Student: How does an antibody grip a surface where greasy side chains lie among acids, a lysine and exposed backbone? That is the problem posed by this site on a heterocyst differentiation protein from Cyanophyceae.

The target is: MEKIEQYRQSIEELLISHADSDSSDLDIESQLILDTKNAHYQLLELGWEGMKRIYNCVMHLDIKDGKIWIQRNMIDVDIAQELLEIGIKKEDIVLGLHPPYKRPYTGYGVA

The starting antibody Fv is: VH: QITLKESGPTLVKPTQTLTLTCTFSGFELYLSGVELSWIRQPPGKALEWLASILVYNVKLYNPSLKSRLTVTKDTSKNQVVLTMTNMDPVDTATYYCARKDDGTSAYWGQGTLVTVSS VL: DIQMTQSPSSLSTSVGDRVTITCRASQDIYKGLAWYQQKPGKAPKLLIYDATKLQSGVASRFSGSGSGTDFTFTISSLQPEDVATYFCQQDRSIPSTFGQGTKLEIK

This is the structural model for those sequences.
Amino acid sequence: MEKIEQYRQSIEELLISHADSDSSDLDIESQLILDTKNAHYQLLELGWEGMKRIYNCVMHLDIKDGKIWIQRNMIDVDIAQELLEIGIKKEDIVLGLHPPYKRPYTGYGVA
Amino acid sequence: QITLKESGPTLVKPTQTLTLTCTFSGFELYLSGVELSWIRQPPGKALEWLASILVYNVKLYNPSLKSRLTVTKDTSKNQVVLTMTNMDPVDTATYYCARKDDGTSAYWGQGTLVTVSS
Amino acid sequence: DIQMTQSPSSLSTSVGDRVTITCRASQDIYKGLAWYQQKPGKAPKLLIYDATKLQSGVASRFSGSGSGTDFTFTISSLQPEDVATYFCQQDRSIPSTFGQGTKLEIK
């Protein structure tokens, strides 16, 4: 299996696992946006809290230049640690949710 | 409303370990782009950055002090803890915790003065 | 480490005067510079970020300019409440570093 395909599968499985943790007894649903062609992967939540419209990107990961980019995280989950536990190399994980100039100091990959 | 408050001892003897707690509210540390920092100011002197904690438990330390500093978090209590070993009278300062968003320190605690003396 | 050299170290001037304070970085920090006001016994208050951008809730008489290594902070018309120490911070390189400050007083 090519590295990119392995990374794609890992991201999809990770996002599905977090989507499956949402409760069906709420007025809010999770939606997976899996653009495998362009390597953009999102978990959205949307619905209604009373009369307030909820539309929020909970997680956003990309594959760029052979590396997994963590672009957004809005829940109490260490996605980078989860990727490490699957066996993804630390240098192939880029913390896109930090500014570029801080990334060399994080111990994760740089872009 | 975002708030931060430092707590801990105000007097420490030389060689002892200082433990300071930053208790915050109005935000979560796991949110993208949030950085919480410890910064100190000796009386009448410039501010000195000590350490930061970023999302995914990424910790950054001032290289000149790295061997003496540890930052930990307790998300269940909305707290970040600074530990600084082997205190010396030159470490006498007001210690602040602050929240940064992409290089801006927009929210500061009131600070706590720590005096190191026998 | 990037050294921040601030000038002048102190300044005494009159209400209504234009005040100018400079910071020089020992290395290129692009626009990664902030300006703070600090009154005695208080935490710093952020005035300017990204070298030129006014923080929300800060009076428009405060401004910043510059990029690279040379930066200027300006108060267009000094008010009595502006008596404080002002200092710059770079946060483009680890460790983040601060200028030593400029103590501003009114004659």
């Amino acid at each position: 299996m090519e590295k990119i395909e392995q990374y794609r599968q890992s991201i999809e499985e990770l996002l599905i696992s977090h989507a499956d943790s949402d409760s069906s007894d709420l007025d809010i649903e999770s939606q997976l946006i899996l653009d495998t062609k362009n390597a953009h992967y999102q978990l959205l939540e949307l619905g209604w809290e009373g009369m307030k419209r909820i539309y929020n990107c909970v997680m956003h990961l990309d594959i760029k230049d052979g590396k997994i980019w963590i672009q957004r995280n809005m829940i109490d989950v260490d996605i980078a640690q989860e990727l490490l536990e699957i066996g993804i190399k630390k240098e192939d994980i880029v913390l896109g949710l930090h500014p570029p100039y801080k990334r060399p100091y994080t111990g994760y990959g740089v872009a | 409303q975002i708030t931060l408050k430092e707590s801990g001892p105000t007097l420490v003897k030389p060689t002892q370990t200082l433990t300071l707690t930053c208790t915050f509210s109005g935000f979560e540390l796991y949110l993208s782009g949030v950085e919480l920092s410890w910064i100190r100011q000796p009386p009448g002197k410039a501010l000195e950055w000590l350490a930061s904690i970023l999302v995914y438990n990424v910790k950054l330390y001032n290289p000149s002090l790295k061997s003496r500093l540890t930052v930990t978090k307790d998300t269940s209590k909305n707290q970040v803890v600074l530990t600084m070993t082997n205190m010396d009278p030159v470490d006498t300062a007001t210690y602040y915790c602050a929240r940064k968003d992409d290089g801006t320190s927009a929210y500061w605690g009131q600070g706590t003065l720590v005096t190191v003396s026998s | 480490d990037i050294q921040m050299t601030q000038s002048p170290s102190s300044l005494s001037t009159s209400v209504g005067d234009r005040v100018t304070i400079t910071c020089r970085a020992s290395q290129d920090i692009y626009k990664g510079l902030a300006w703070y006001q600090q009154k005695p016994g208080k935490a710093p208050k952020l005035l300017i970020y990204d070298a030129t951008k006014l923080q929300s809730g800060v009076a428009s008489r405060f401004s910043g300019s510059g990029s690279g290594t040379d930066f200027t902070f300006t108060i267009s018309s000094l008010q009595p409440e502006d008596v404080a120490t002002y200092f710059c911070q770079q946060d483009r390189s680890i460790p983040s570093t601060f200028g030593q400050g400029t103590k501003l007083e009114i004659k």

Tutor: Every structure and outcome we discuss is a computational prediction, with nothing measured. H: and L: mark the binder's heavy and light chains, target residues have no prefix, and numbering is sequential along each chain.

Student: What happens with H:Y30K, H:Y56T and H:L60M?

Tutor: Predicted affinity decreases. H:Tyr56 fills a pocket lined by Ile70, Asn73, Asp78, Ile79, Ala80, Leu95 and Leu97, whereas threonine reaches only Leu97. H:Lys30 gives up the tyrosine's hold on Met74 through Asp76, H:Met60 only grazes Tyr105, and H:Ser32 loses its hydrogen bonds to Asn73. Any of these losses could contribute.

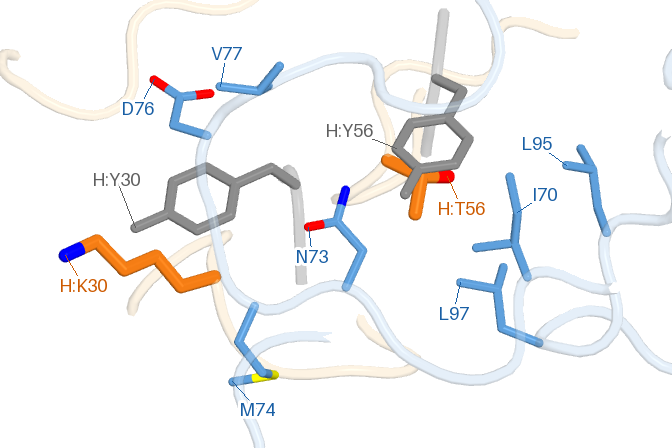
H:Y56T and H:Y30K, with old side chains gray, new ones orange, and target residues including Asn73, Met74 and Leu97 blue. Each close-up shows one of several predicted models, with close polar atoms joined by dashes; the description keeps to bonds found in a majority of the models.

Student: And H:Y30P, H:D102S and L:D91N?

Tutor: The predicted effect is negative. The binder cannot be placed reliably, so its new contacts are unknown. Chemically, proline restricts the backbone, and asparagine lacks the charge that pairs L:Asp91 with Lys102.

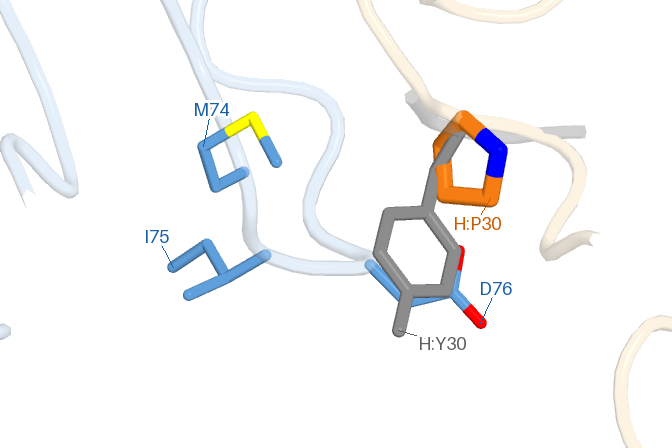
H:Y30P with Met74, Ile75 and Asp76.

Student: What about H:Y56F alone?

Tutor: It is predicted to be helpful, and this design becomes the incumbent, our best so far. Phenylalanine touches the same pocket residues but drops the hydrogen bond to Asn73. The largely hydrophobic pocket apparently prefers the ring without its hydroxyl, which can be costly to bury.

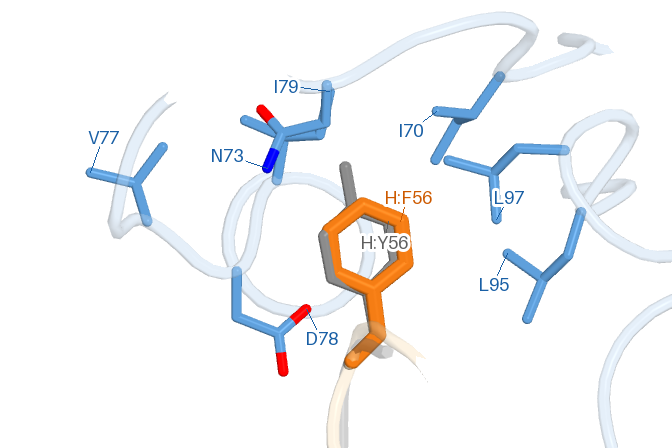
H:Y56F among Ile70, Asn73, Ile79, Leu95 and Leu97.

Student: Suppose we add H:Y30P, H:L54K and L:S93T.

Tutor: Predicted affinity decreases sharply. With no trustworthy pose, contacts cannot explain why. Both designs carrying H:Pro30 share that trouble, which makes it suspect, but this one also puts a charge where H:Leu54 rests against His98.

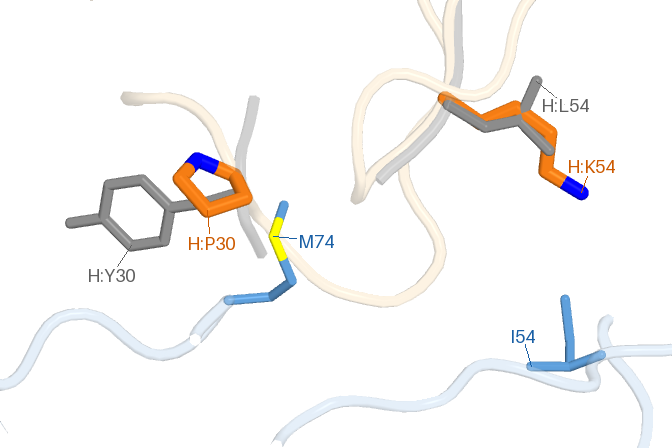
H:Y30P and H:L54K with the target's Ile54 and Met74, the old binder overlaid on the new pose.

Student: How do H:E28F, H:L31A and L:D91H fare?

Tutor: Together they are predicted to be harmful. H:Phe28 gains contact with Asp76, but alanine only brushes Met74, where H:Leu31 sits snugly. L:His91 keeps the backbone hydrogen bond to Tyr101 while losing the salt bridge to Lys102. The losses seem to outweigh the gain.

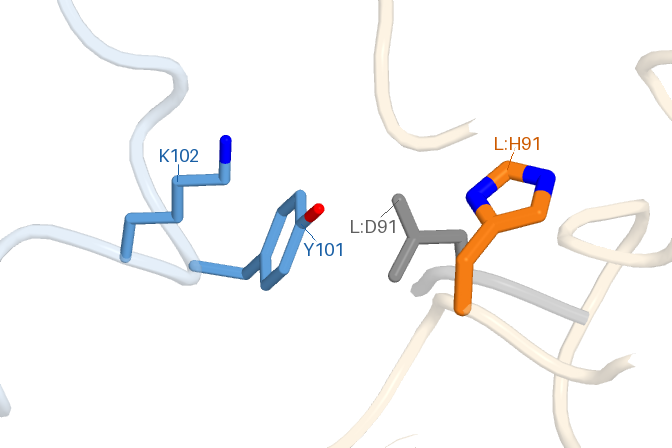
L:D91H beside Tyr101 and Lys102.

Student: What do H:Y30N, H:L31I and H:V55A do?

Tutor: Predicted affinity increases, and all three enter the incumbent. Where tyrosine simply lies against the target loop, H:Asn30 makes backbone hydrogen bonds with Asn73 and Asp76, plus a side-chain bond to Asp76. H:Ile31 reaches Ile75 as well as Met74, and H:Ala55 trades contact with Leu97 for a backbone hydrogen bond to His98. These bonds plausibly drive the gain, even as L:Asp91 exchanges its Lys102 salt bridge for another bond to Tyr101.

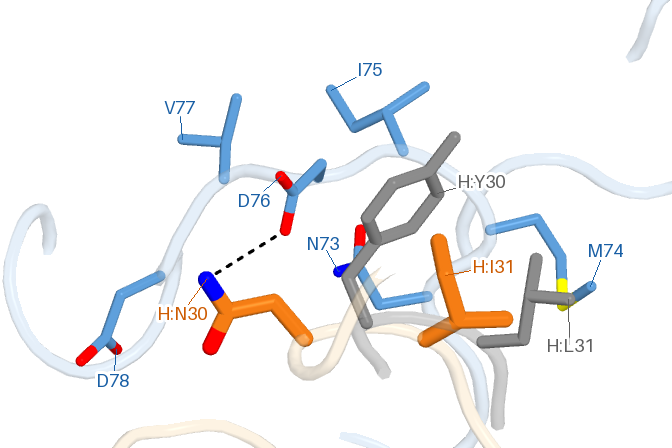
H:Y30N and H:L31I along the stretch from Asn73 to Asp78.

Student: Then H:I31L, L:D91F and L:R92Q?

Tutor: The predicted effect is strongly negative. H:Leu31 still meets Met74 and Ile75, and L:Gln92 remains peripheral. However, L:Phe91 cannot make aspartate's side-chain hydrogen bond to Tyr101, and H:Asn30 loses its backbone bond to Asp76. Those polar losses may be responsible.

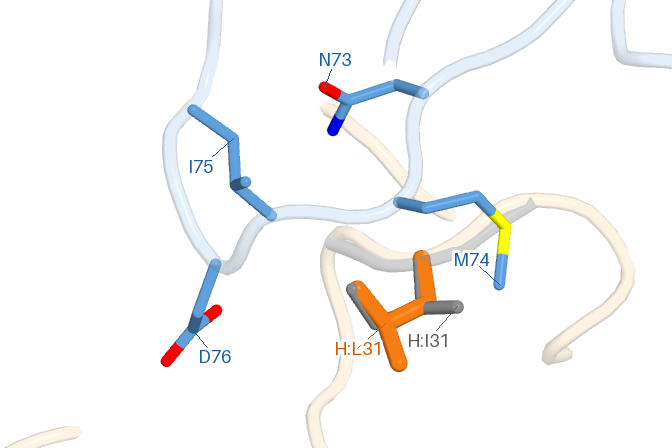
H:I31L near Met74 and Ile75.

Student: What about H:G103T by itself?

Tutor: It is predicted to be harmless, with no real gain, so the incumbent stays. Neither glycine nor threonine has any lasting contact with the target here.

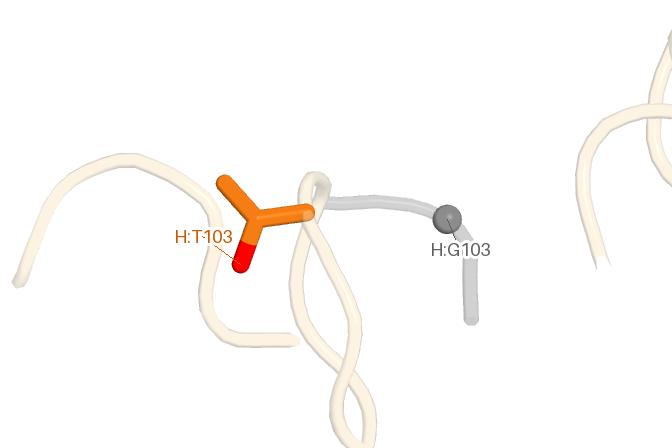
H:G103T, the old binder overlaid on the new pose, with no target residue near enough to draw.

Student: And H:F56H, H:L60I and L:R92H?

Tutor: This design shows a large decrease in predicted affinity. H:His56 hydrogen-bonds to Asn73 but loses Ile70, Leu95 and Leu97. The other two positions keep their contacts, so the likeliest cause is a smaller, more polar ring leaving the pocket's hydrophobic wall uncovered.

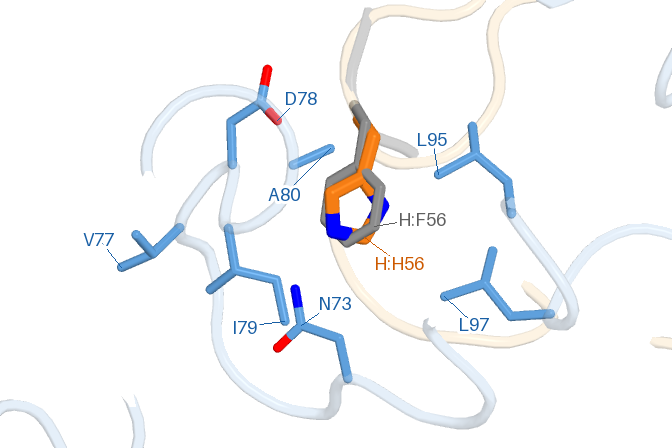
H:F56H with Asn73, Ile79, Leu95 and Leu97.

Student: What comes of H:E28G, H:L60I and H:G103T?

Tutor: The predicted effect is positive, giving a new incumbent with all three. Glycine removes a negative charge beside Asp76, which gains a backbone hydrogen bond from H:Leu29 and contact with H:Ile31. H:Ile60 touches Lys102 and Tyr105 just as leucine does, and H:Thr103 remains unengaged. Relief of repulsion is the natural inference, though H:E28G is not tested alone.

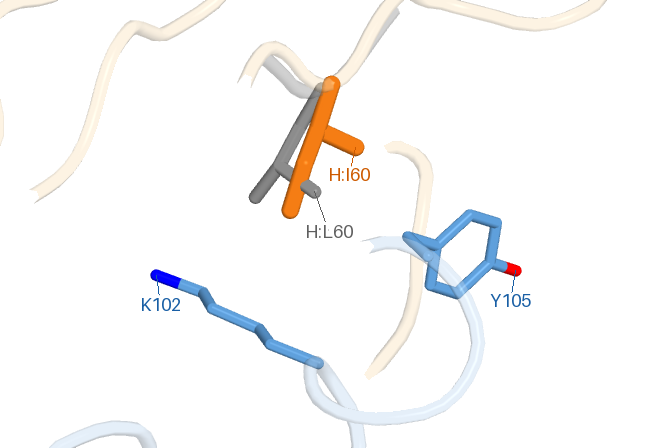
H:L60I beside Lys102 and Tyr105.

Student: How about H:E35K, L:R92G and L:I94L?

Tutor: They are predicted to be very harmful as a set. The salt bridge from H:Glu35 to Lys102 gives way to two neighbouring positive charges, probably the main cost. L:Gly92 stays marginal, and L:Leu94 preserves contact with Tyr101 and Tyr105.

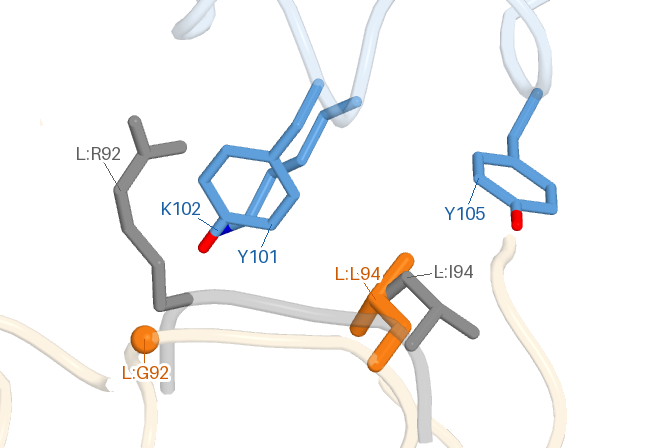
L:I94L and L:R92G with Tyr101, Lys102 and Tyr105.

Student: Consider H:S32M, H:L54H and H:V58N.

Tutor: Predicted affinity decreases greatly. H:Met32 adds contact with Arg72 and Met74 but lacks the hydroxyl that bonds to Asn73's backbone. H:His54 gains a hydrogen bond to Lys102, H:Asn58 still meets Thr106, and H:Ala55 loses its bond to His98. The new contacts apparently cannot replace the lost bonds.

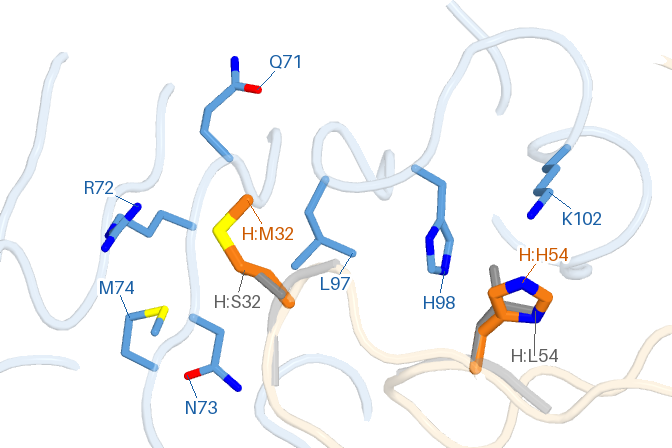
H:S32M and H:L54H with Arg72, Asn73, Met74, His98 and Lys102.

Student: What follows from H:N30Q, H:A55V and L:I94V?

Tutor: A strongly negative predicted effect. The longer H:Gln30 keeps its backbone bonds but loses the side-chain bond to Asp76, while the shorter L:Val94 loses Tyr101. H:Val55 regains Leu97 as H:Ser32 loses it. Side-chain length seems to matter, but no mutation can be singled out.

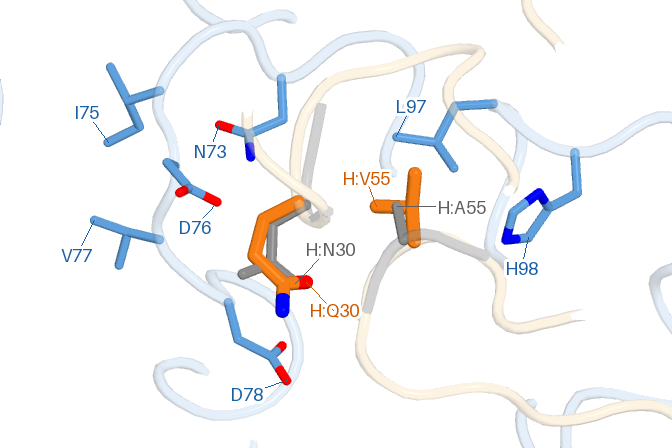
H:N30Q and H:A55V with Asn73, Asp76, Leu97 and His98.

Student: And H:N30Y, H:L54Y and H:F56L?

Tutor: That combination is predicted to be severely harmful. H:Tyr30 forfeits the hydrogen bonds to Asp76, and H:Leu56 no longer reaches Ile79 or Ala80. H:Tyr54 adds contact with Lys102, presumably too little to offset a looser loop and an underfilled pocket.

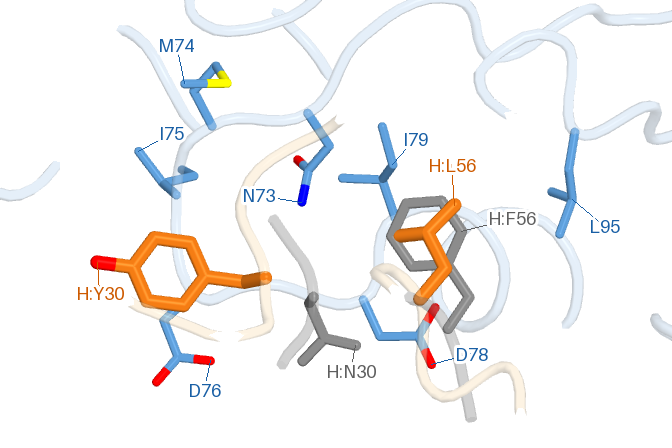
H:F56L and H:N30Y with Asn73, Asp76, Ile79 and Leu95.

Student: What does L:S93A do?

Tutor: Predicted affinity is essentially unchanged, and the incumbent stands. Serine and alanine both merely skim Tyr101, suggesting that this hydroxyl contributes little.

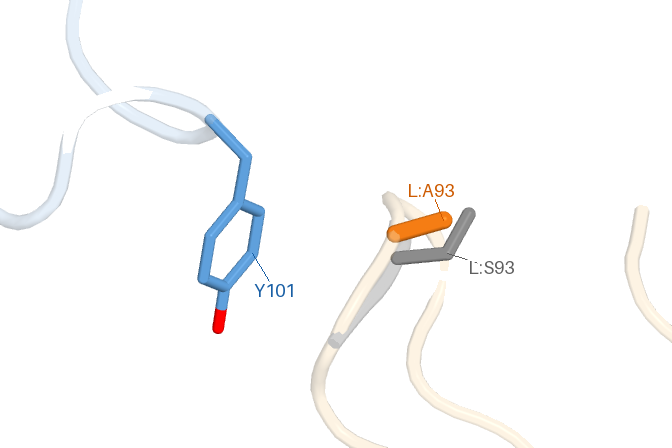
L:S93A near Tyr101.

Student: Which design is best overall?

Tutor: The one carrying H:E28G, H:Y30N, H:L31I, H:V55A, H:Y56F, H:L60I and H:G103T. It is predicted to be far better than the start, with a confidently modelled interface.

Its sequence is: VH: QITLKESGPTLVKPTQTLTLTCTFSGFGLNISGVELSWIRQPPGKALEWLASILAFNVKIYNPSLKSRLTVTKDTSKNQVVLTMTNMDPVDTATYYCARKDDTTSAYWGQGTLVTVSS VL: DIQMTQSPSSLSTSVGDRVTITCRASQDIYKGLAWYQQKPGKAPKLLIYDATKLQSGVASRFSGSGSGTDFTFTISSLQPEDVATYFCQQDRSIPSTFGQGTKLEIK

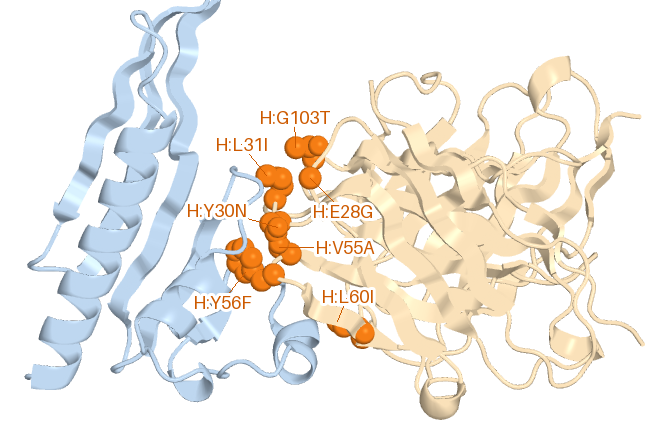
The whole final complex, target pale blue and binder pale orange, with side chains that differ from the start as orange spheres.

Student: So what does this target want from a binder?

Tutor: The predictions favor a nonpolar aromatic ring, H:Phe56, in the pocket around Ile70, Ile79 and Leu97. That is the only gain traced to a single mutation, so the other preferences are more tentative.

Along Asn73 to Asp78, they favor the short hydrogen-bonding side chains of H:Asn30 and H:Ser32, with hydrophobic H:Ile31 between them. Small H:Ala55 and nonpolar H:Leu54 suit His98. Acidic H:Glu35 pairs with Lys102, L:Asp91 bonds to Tyr101, and aliphatic H:Ile60 and L:Ile94 cover Tyr105.

They disfavor like charges beside Asp76 or Lys102, proline in place of H:Asn30, smaller or more polar replacements for H:Phe56, and added bulk that sacrifices hydrogen bonds to Asn73, Asp76 or Tyr101.